# Editing a minibinder against glycine cleavage system H protein

Target, glycine cleavage system H protein: MKIDQNARYTKTHEWARKEDDVFVIGISDYAQSTLSDIVYVELPEVGDEIIGGDQFGVVESVKAAADVFSPLSGEVVAINEALEDAPEVVNSDAFGDGWLIKIKAGDETEWDTLLTPEDYQQVIETESE

Starting binder: SLMDDIARQPRDHAALMAVIKGEEAEAIRSGKMTPKLQRFFEKRKAAAEKWLSKKLPQIIADHARRNNQ

Computed backbone of the complex, before any changes:
């Protein structure tokens, strides 16, 4: 399983990575592998306000639909519009082109509460045994 | 096998469509249907069709690539 060393994580398998003045958010490589083929994503609208810990979207695979929860609070400044035509990019490049939203964080101290890559590795190891 | 992979895709598609349609019917029965929720169900059904239409050529191409290695 890939784990991005520049991201931080939730126990529900979302990641956040700081890029300039925004945070990029997606689901982890572990999450996409567990879900199987992703067929649809439902994303918020640019301008929407998101609260950390709240659902912002849905990822649906051939096996299941999963709610996606935000690691951080902030305003949505971009959504990955390519996922409407090519949701399978989430399977093939979960930490790269498979990103879901970008937000401008309202409270960057929330970053300090997220799981480090090392802590997230332990979450995966515990769930995958 | 290639033939097993090909046969599985319509079954997975049918199962997914049944789930989506079941949820849609429940939203109607419970009185919770809204125009936004209706568009959500329509997008999901369209996405399931698109997934199936892309999956079979992809499986065939993947098997052809492996045979050339």
């Amino acid at each position: 399983m890939k784990i991005d060393q520049n991201a931080r994580y939730t126990k529900t398998h979302e990641w956040a990575r700081k890029e300039d003045d925004v945070f990029v958010i997606g689901i982890s490589d572990y999450a996409q592998s567990t879900l199987s083929d992703i067929v649809y994503v439902e994303l918020p609208e640019v301008g929407d306000e998101i609260i950390g810990g709240d659902q912002f979207g849905v990822v649906e695979s051939v096996k299941a639909a999963a709610d996606v929860f935000s690691p951080l609070s902030g305003e949505v400044v971009a959504i990955n519009e390519a996922l409407e035509d090519a949701p399978e990019v989430v399977n093939s490049d979960a930490f790269g082109d498979g990103w879901l939203i970008k937000i401008k964080a309202g409270d960057e101290t929330e970053w300090d509460t997220l799981l480090t890559p090392e802590d997230y590795q332990q979450v995966i190891e515990t769930e995958s045994e | 096998s290639l033939m097993d992979d090909i046969a599985r895709q319509p079954r997975d598609h049918a199962a997914l469509m049944a789930v989506i349609k079941g949820e849609e019917a429940e939203a109607i029965r419970s009185g919770k249907m809204t125009p936004k929720l209706q568009r959500f169900f329509e997008k999901r059904k369209a996405a399931a069709e698109k997934w199936l239409s892309k999956k079979l050529p992809q499986i065939i191409a993947d098997h052809a690539r492996r045979n050339n290695q």

All structures, and all verdicts on whether an edit strengthens, weakens or maintains binding, are computed rather than measured.

## Variant 1: F40T

What does F40T, in the binder's second helix, do?

Prediction: The variant is superior by the score. Binder F40 rests against target Y40 and E42, whereas the smaller threonine only grazes them. The aromatic ring is evidently dispensable, although lighter contact does not itself explain the gain. F40T enters the parent sequence, the best design so far and the basis for further edits.

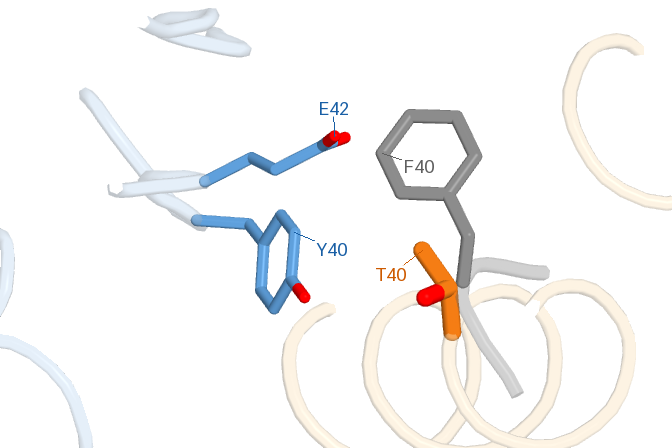
F40T beside target Y40 and E42, with the old side chain gray, the new one orange and target residues blue. Here and below, any dashes link polar atoms that lie close in one sampled model; some don't hold up in repeat predictions, and the text doesn't count them.

## Variant 2: K43M, W51A, K54N

How does the binder fare with K43M, W51A and K54N in helix 2?

Prediction: Predicted affinity falls sharply, and the parent sequence is kept. In the parent, K43 lies against target Y40, while W51 hydrogen-bonds to target D37 and covers D37, V39 and V62. Binder K54 hydrogen-bonds to the backbone of target D85 and forms a salt bridge with E88. The variant cannot be placed reliably on the target. Losing the large indole ring and both positive charges plausibly contributes, but their shares are unknown.

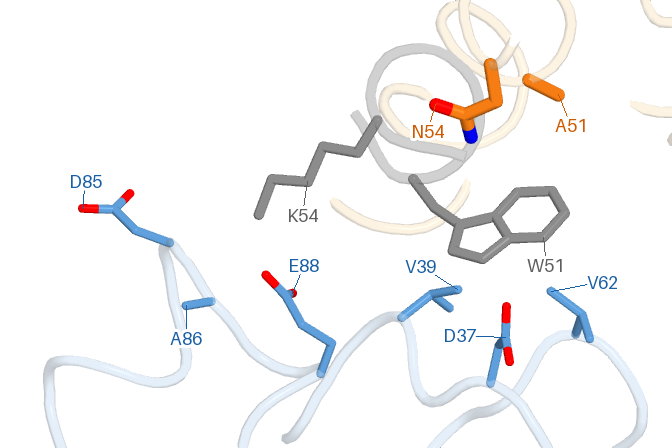
W51A and K54N overlaid on the parent's pose, with target D37, V39, V62, D85 and E88.

## Variant 3: R44L, A47S, K50E

What follows from the helix 2 edits R44L, A47S and K50E?

Prediction: This variant is far inferior by the score and is dropped. The parent's R44 and A47 both touch target Y40, R44 pairs with target E60, and K50 holds target D85 through a salt bridge and a backbone hydrogen bond. No dependable bound structure emerges. Leucine cannot pair with a carboxylate, serine adds polarity and glutamate may repel D85, so any of the edits could be responsible.

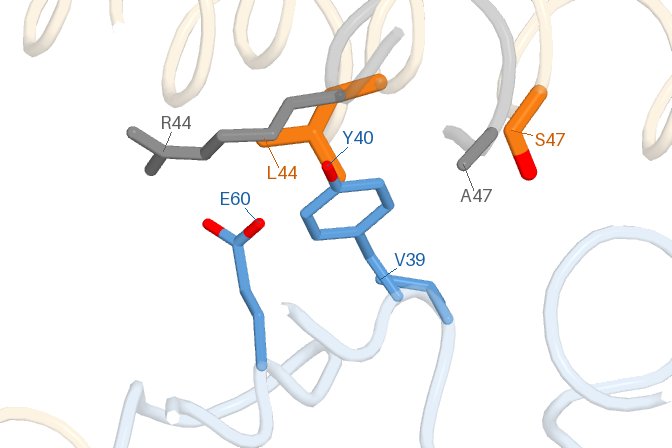
R44L and A47S overlaid on the parent's pose, with target V39, Y40 and E60.

## Variant 4: K50V

What happens with K50V alone in helix 2?

Prediction: Predicted binding is greatly reduced, and the binder's placement becomes uncertain. Valine is short and uncharged, so it can reproduce neither lysine's salt bridge to target D85 nor its hydrogen bond to that residue's backbone. It also suits a helix less well. Binder K50 appears to be an important anchor, and it stays.

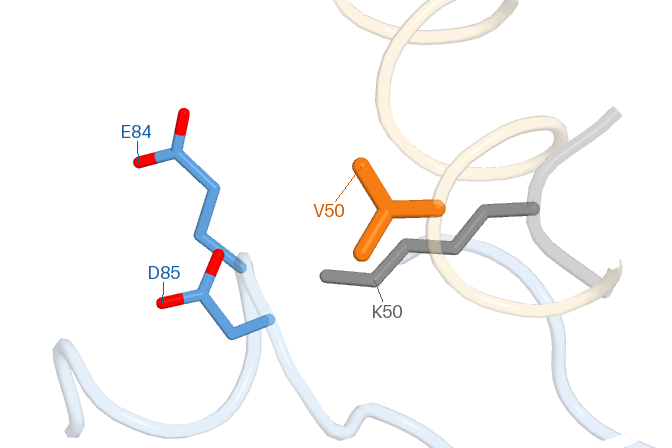
K50V overlaid on the parent's pose, with target E84 and D85.

## Variant 5: I20H, K43W, K50R

What is the effect of I20H in helix 1, with K43W and K50R in helix 2?

Prediction: There is a large fall in predicted affinity. In the parent, I20 only brushes target E60, K43 leans on Y40 and K50 engages D85. The new contacts cannot be assigned with confidence. Tryptophan may crowd Y40, and arginine keeps the charge while changing its geometry, but neither idea is tested separately. None of the edits is kept.

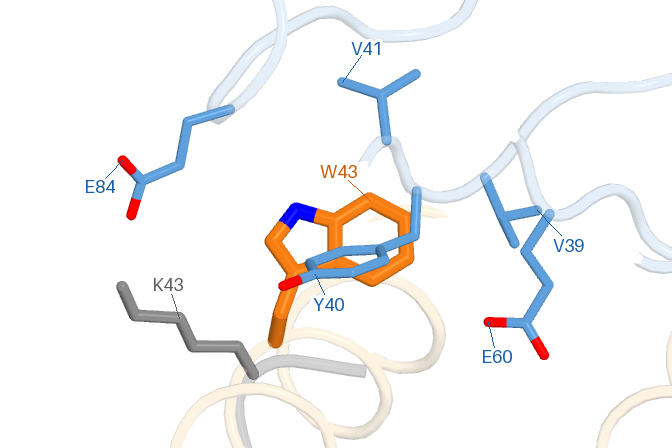
K43W overlaid on the parent's pose, with target V39, Y40, V41, E60 and E84.

## Variant 6: L16H, K50Y, W51M

How do L16H in helix 1 and K50Y and W51M in helix 2 affect the design?

Prediction: By the score, the result is much inferior, so the parent sequence stands. Binder L16 normally sits against target V39 and E60, W51 spans D37, V39 and V62, and K50 pairs with D85. The variant has no trustworthy pose. Losing the charge at position 50 might suffice, as K50V suggests, but histidine is also more polar than leucine, and methionine lacks tryptophan's hydrogen-bond donor.

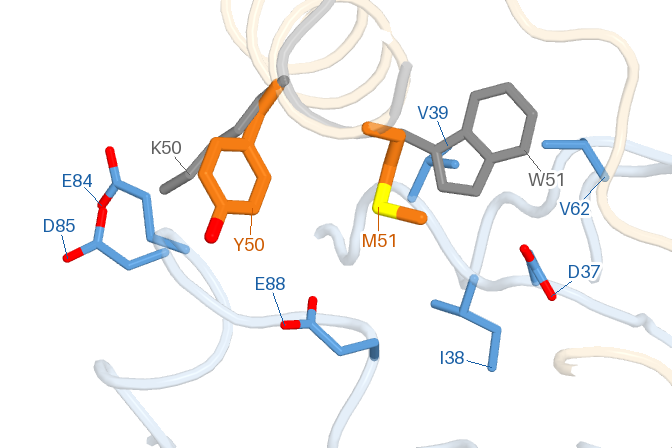
W51M and K50Y overlaid on the parent's pose, with target D37, V39, V62, E84, D85 and E88.

## Variant 7: L16I, T40Y, W51H

What comes of combining L16I in helix 1 with T40Y and W51H in helix 2?

Prediction: Predicted affinity drops steeply, and the edits are discarded. With no reliable complex, only the parent's contacts offer clues. Isoleucine reshapes the side chain facing target V39 and E60, and tyrosine restores a ring near target Y40 and E42. Histidine can donate a hydrogen bond, but may be too small to reach target D37 while covering V39 and V62.

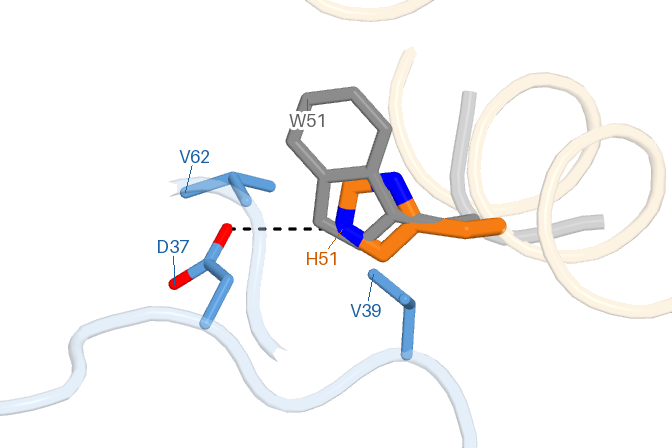
W51H with target D37, V39 and V62.

## Variant 8: K54N

What does K54N in helix 2 do by itself?

Prediction: Predicted binding is reduced. Asparagine makes no lasting target contact, giving up lysine's salt bridge with E88 and hydrogen bond to the D85 backbone. Binder K50 also loses its salt bridge with D85, suggesting that these lysines support each other on this acidic patch. The setback is milder than in variant 2, so K43M, W51A or both probably add to the loss there. K54 is retained.

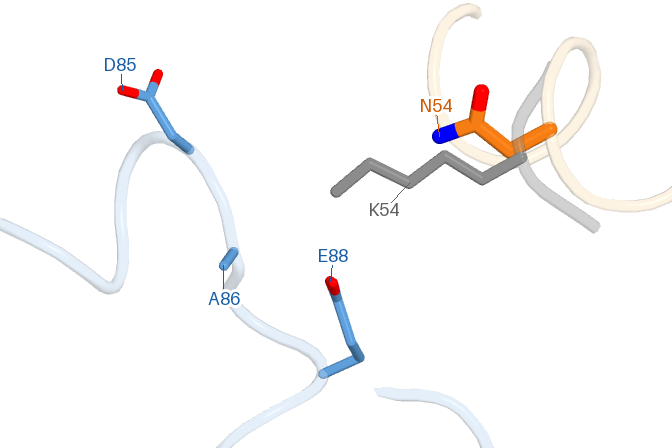
K54N with target D85, A86 and E88.

## Variant 9: R44M, K50R, K54N

How does the design respond to R44M, K50R and K54N in helix 2?

Prediction: It is far inferior by the score, and the parent sequence carries on. The original side chains form salt bridges with target E60, D85 and E88, respectively, and the variant has no well-defined placement. Because K54N alone costs less, the extra loss presumably comes from removing the charge at position 44, reshaping it at position 50, or both.

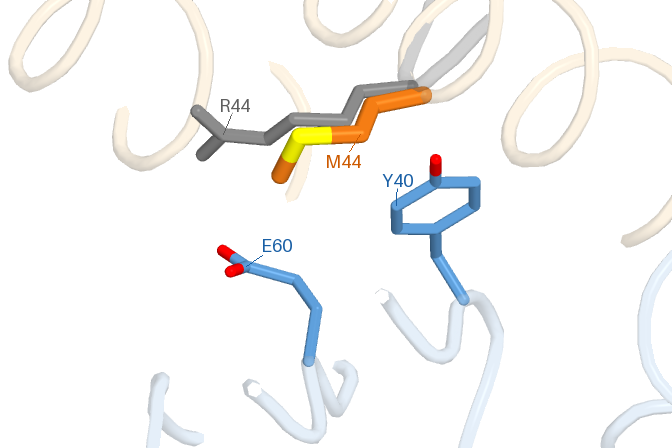
R44M with target Y40 and E60.

## Variant 10: A47W

What is the result of A47W in helix 2?

Prediction: Predicted affinity falls a long way. The methyl group of binder A47 sits directly against target Y40, which suggests that the helix passes close to the target here. Tryptophan probably cannot fit that space, though the variant's pose is too uncertain to confirm a clash. Alanine stays.

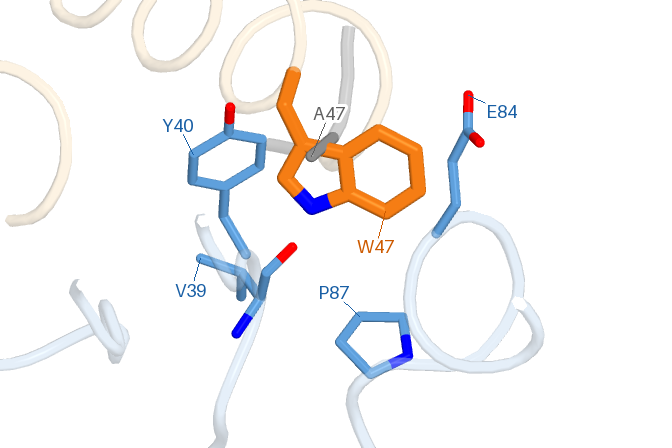
A47W with target V39, Y40, E84 and P87.

## Variant 11: R44Y

How does R44Y in helix 2 compare with the parent sequence?

Prediction: Predicted binding is strongly reduced, so the edit is not adopted. Binder R44 both lies against target Y40 and forms a salt bridge with E60. Tyrosine offers a packing surface but no positive charge, and the variant yields no convincing complex. The likely lesson is that packing alone is insufficient at this position.

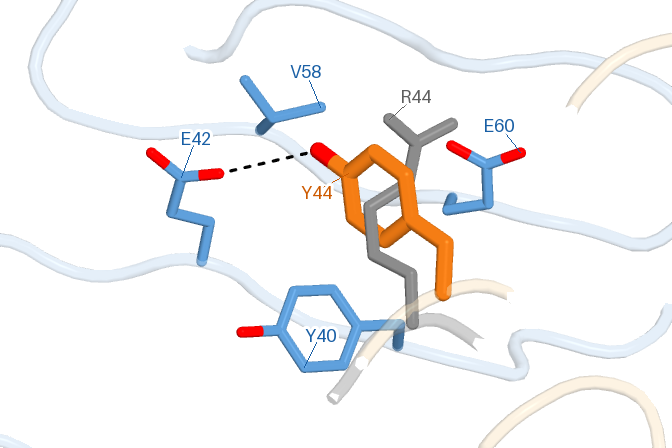
R44Y with target Y40, E42, V58 and E60.

## Variant 12: E49D

What does E49D in helix 2 change?

Prediction: Predicted affinity rises. The edit shortens the side chain while keeping its negative charge, and neither residue is in steady contact with the target. The contacts therefore do not explain the gain. E49D joins F40T in the parent sequence.

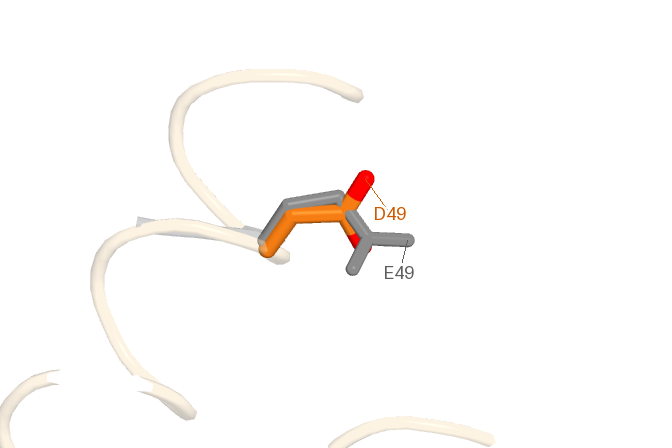
E49D, with no target residue near enough to draw.

## Variant 13: A15E, R39K, A47G

What happens when A15E in helix 1 accompanies R39K and A47G in helix 2?

Prediction: The combination is inferior by the score and is set aside. Binder positions 15 and 39 make no persistent target contact before or after. Glycine gives up alanine's packing against target Y40 and only skims V39, while binder L16 gains contact with target V62. The missing methyl group and glycine's tendency to loosen helices are plausible causes, but A47G is not tested alone.

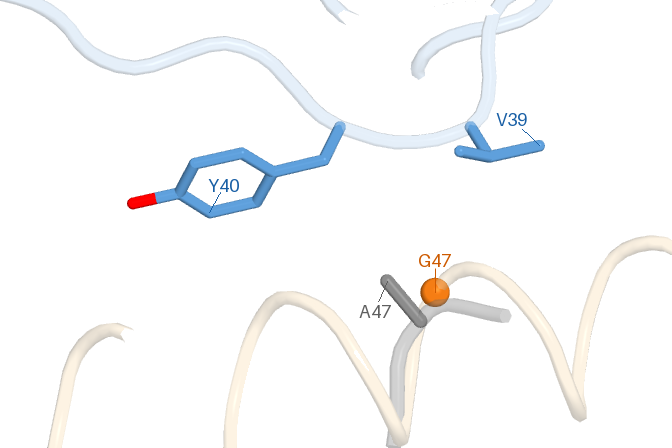
A47G with target V39 and Y40.

## Variant 14: R8E

How does the binder fare with R8E in helix 1?

Prediction: Predicted affinity falls, and R8 remains. Neither side chain touches the target consistently, so direct contacts give no explanation. Reversing the charge might weaken longer-range attraction to the acidic target, or disturb the binder's own helix.

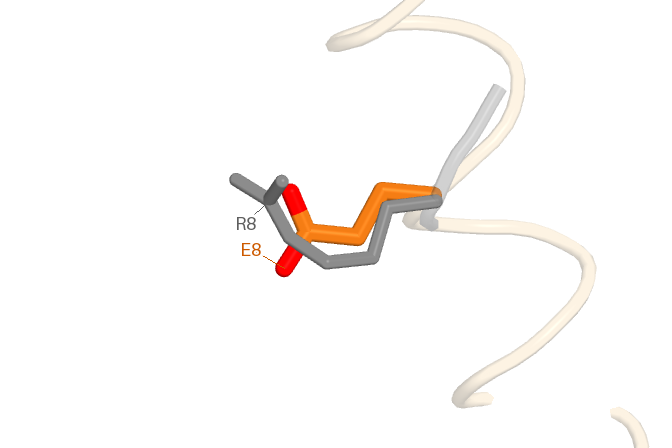
R8E, with no target residue near enough to draw.

## Variant 15: E42D

What is the effect of E42D in the binder's helix 2?

Prediction: Predicted binding is essentially unchanged. Binder position 42 has no stable contact with the target as either glutamate or aspartate, and its charge is preserved, which fits a neutral result. The parent sequence keeps glutamate.

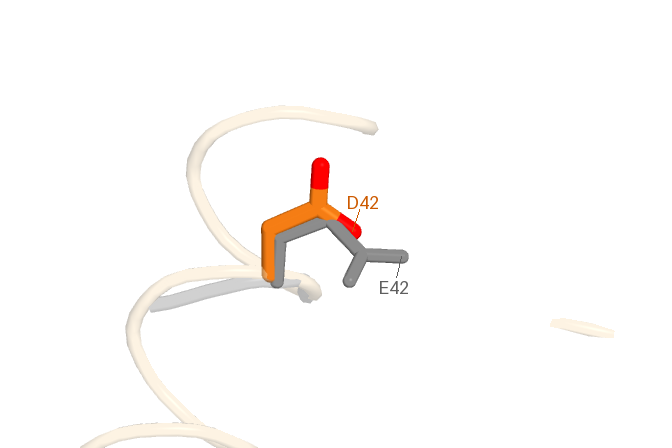
Binder E42D, with no target residue near enough to draw.

## Variant 16: D12L, V19K, H63N

What follows from D12L and V19K in helix 1, with H63N in helix 2?

Prediction: Predicted binding is improved. None of the replaced residues has a steady target contact. Now binder L12 nestles against target V62 and K19 forms a salt bridge with target E60, while N63 remains unengaged. Matching leucine to a hydrophobic side chain and lysine to an acidic one plausibly gives helix 1 a broader hold, although no single edit can be credited. All three enter the parent sequence.

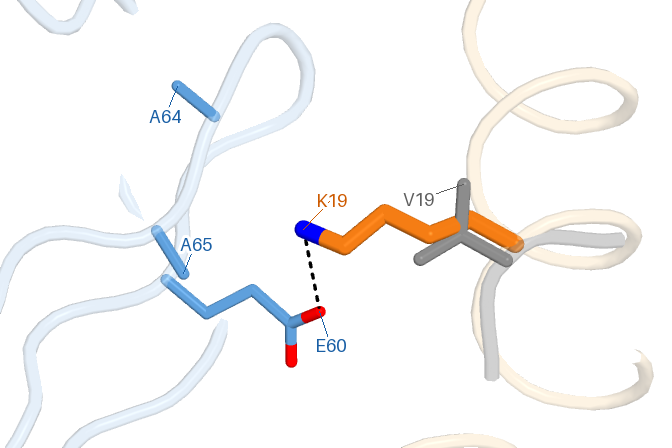
V19K with target E60, A64 and A65.

## Variant 17: R44H

What does R44H in helix 2 do?

Prediction: The score places this variant far below the parent sequence, which is kept. Histidine still rests on target Y40 but loses the salt bridge with E60, and binder K43 loses its own contact with Y40. Histidine is shorter than arginine and mostly neutral, which likely explains the missing bridge. Having K19 in the binder does not appear to compensate.

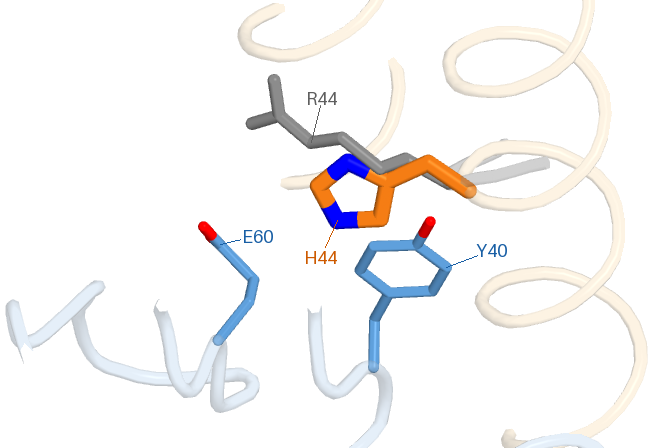
R44H with target Y40 and E60.

## Variant 18: R44K

How does the design respond to R44K in helix 2?

Prediction: Predicted affinity falls, though less than with histidine. Lysine preserves both the contact with target Y40 and the salt bridge with E60, yet binder K43 again loses its packing against Y40. Positive charge seems to supply much of what this position needs, while arginine's longer reach and flat tip may help organize the packing nearby. R44 stays.

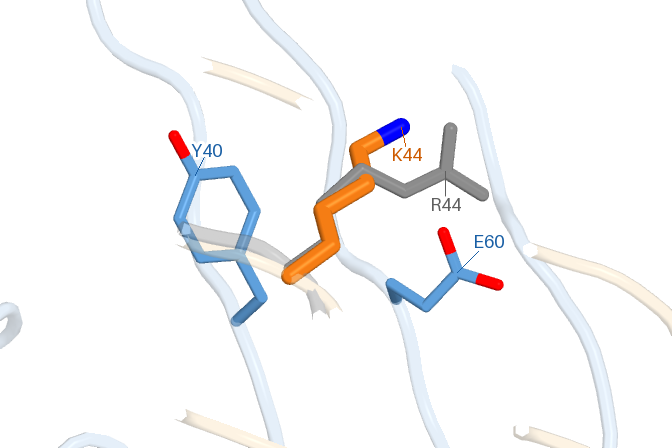
R44K with target Y40 and E60.

## The design with D12L, V19K, F40T, E49D and H63N

The best design overall is far superior to the starting binder by the score, and its interface is predicted with confidence.

Final sequence: SLMDDIARQPRLHAALMAKIKGEEAEAIRSGKMTPKLQRTFEKRKAAADKWLSKKLPQIIADNARRNNQ

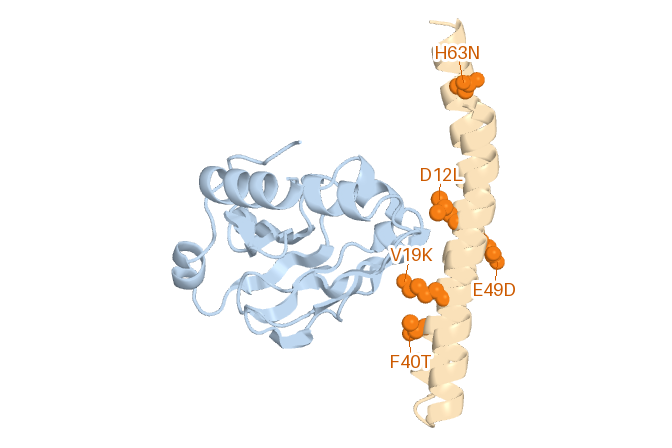
The whole final complex, with the target pale blue, the binder pale orange and side chains that differ from the start as orange spheres.

## What this target wants from a binder

The predictions favor hydrophobic packing over target V39, Y40 and V62, accompanied by positive side chains that meet the nearby acids. Binder helix 2 carries most of this interface. Arginine is preferred at position 44, where it meets both Y40 and E60. Lysines at 50 and 54 engage target D85 and E88, and replacing either alone lowers predicted affinity. Alanine suits the close approach to Y40 at position 47.

Binder W51 combines a broad ring with a hydrogen bond to target D37, and K43 adds packing against Y40, although both are edited only in combinations. Binder K55 also pairs with D37 but is untested.

On helix 1, the favored design has leucine at 12 against target V62, leucine at 16 against V39 and E60, and lysine at 19 paired with E60. On helix 2, threonine at 40 and aspartate at 49 are favored for reasons the contacts leave open.

The predictions argue against removing the positive charge at binder positions 44, 50 or 54, placing a bulky residue at 47, or reversing the charge at 8. More tentatively, they also discourage glycine at 47 and smaller replacements for W51.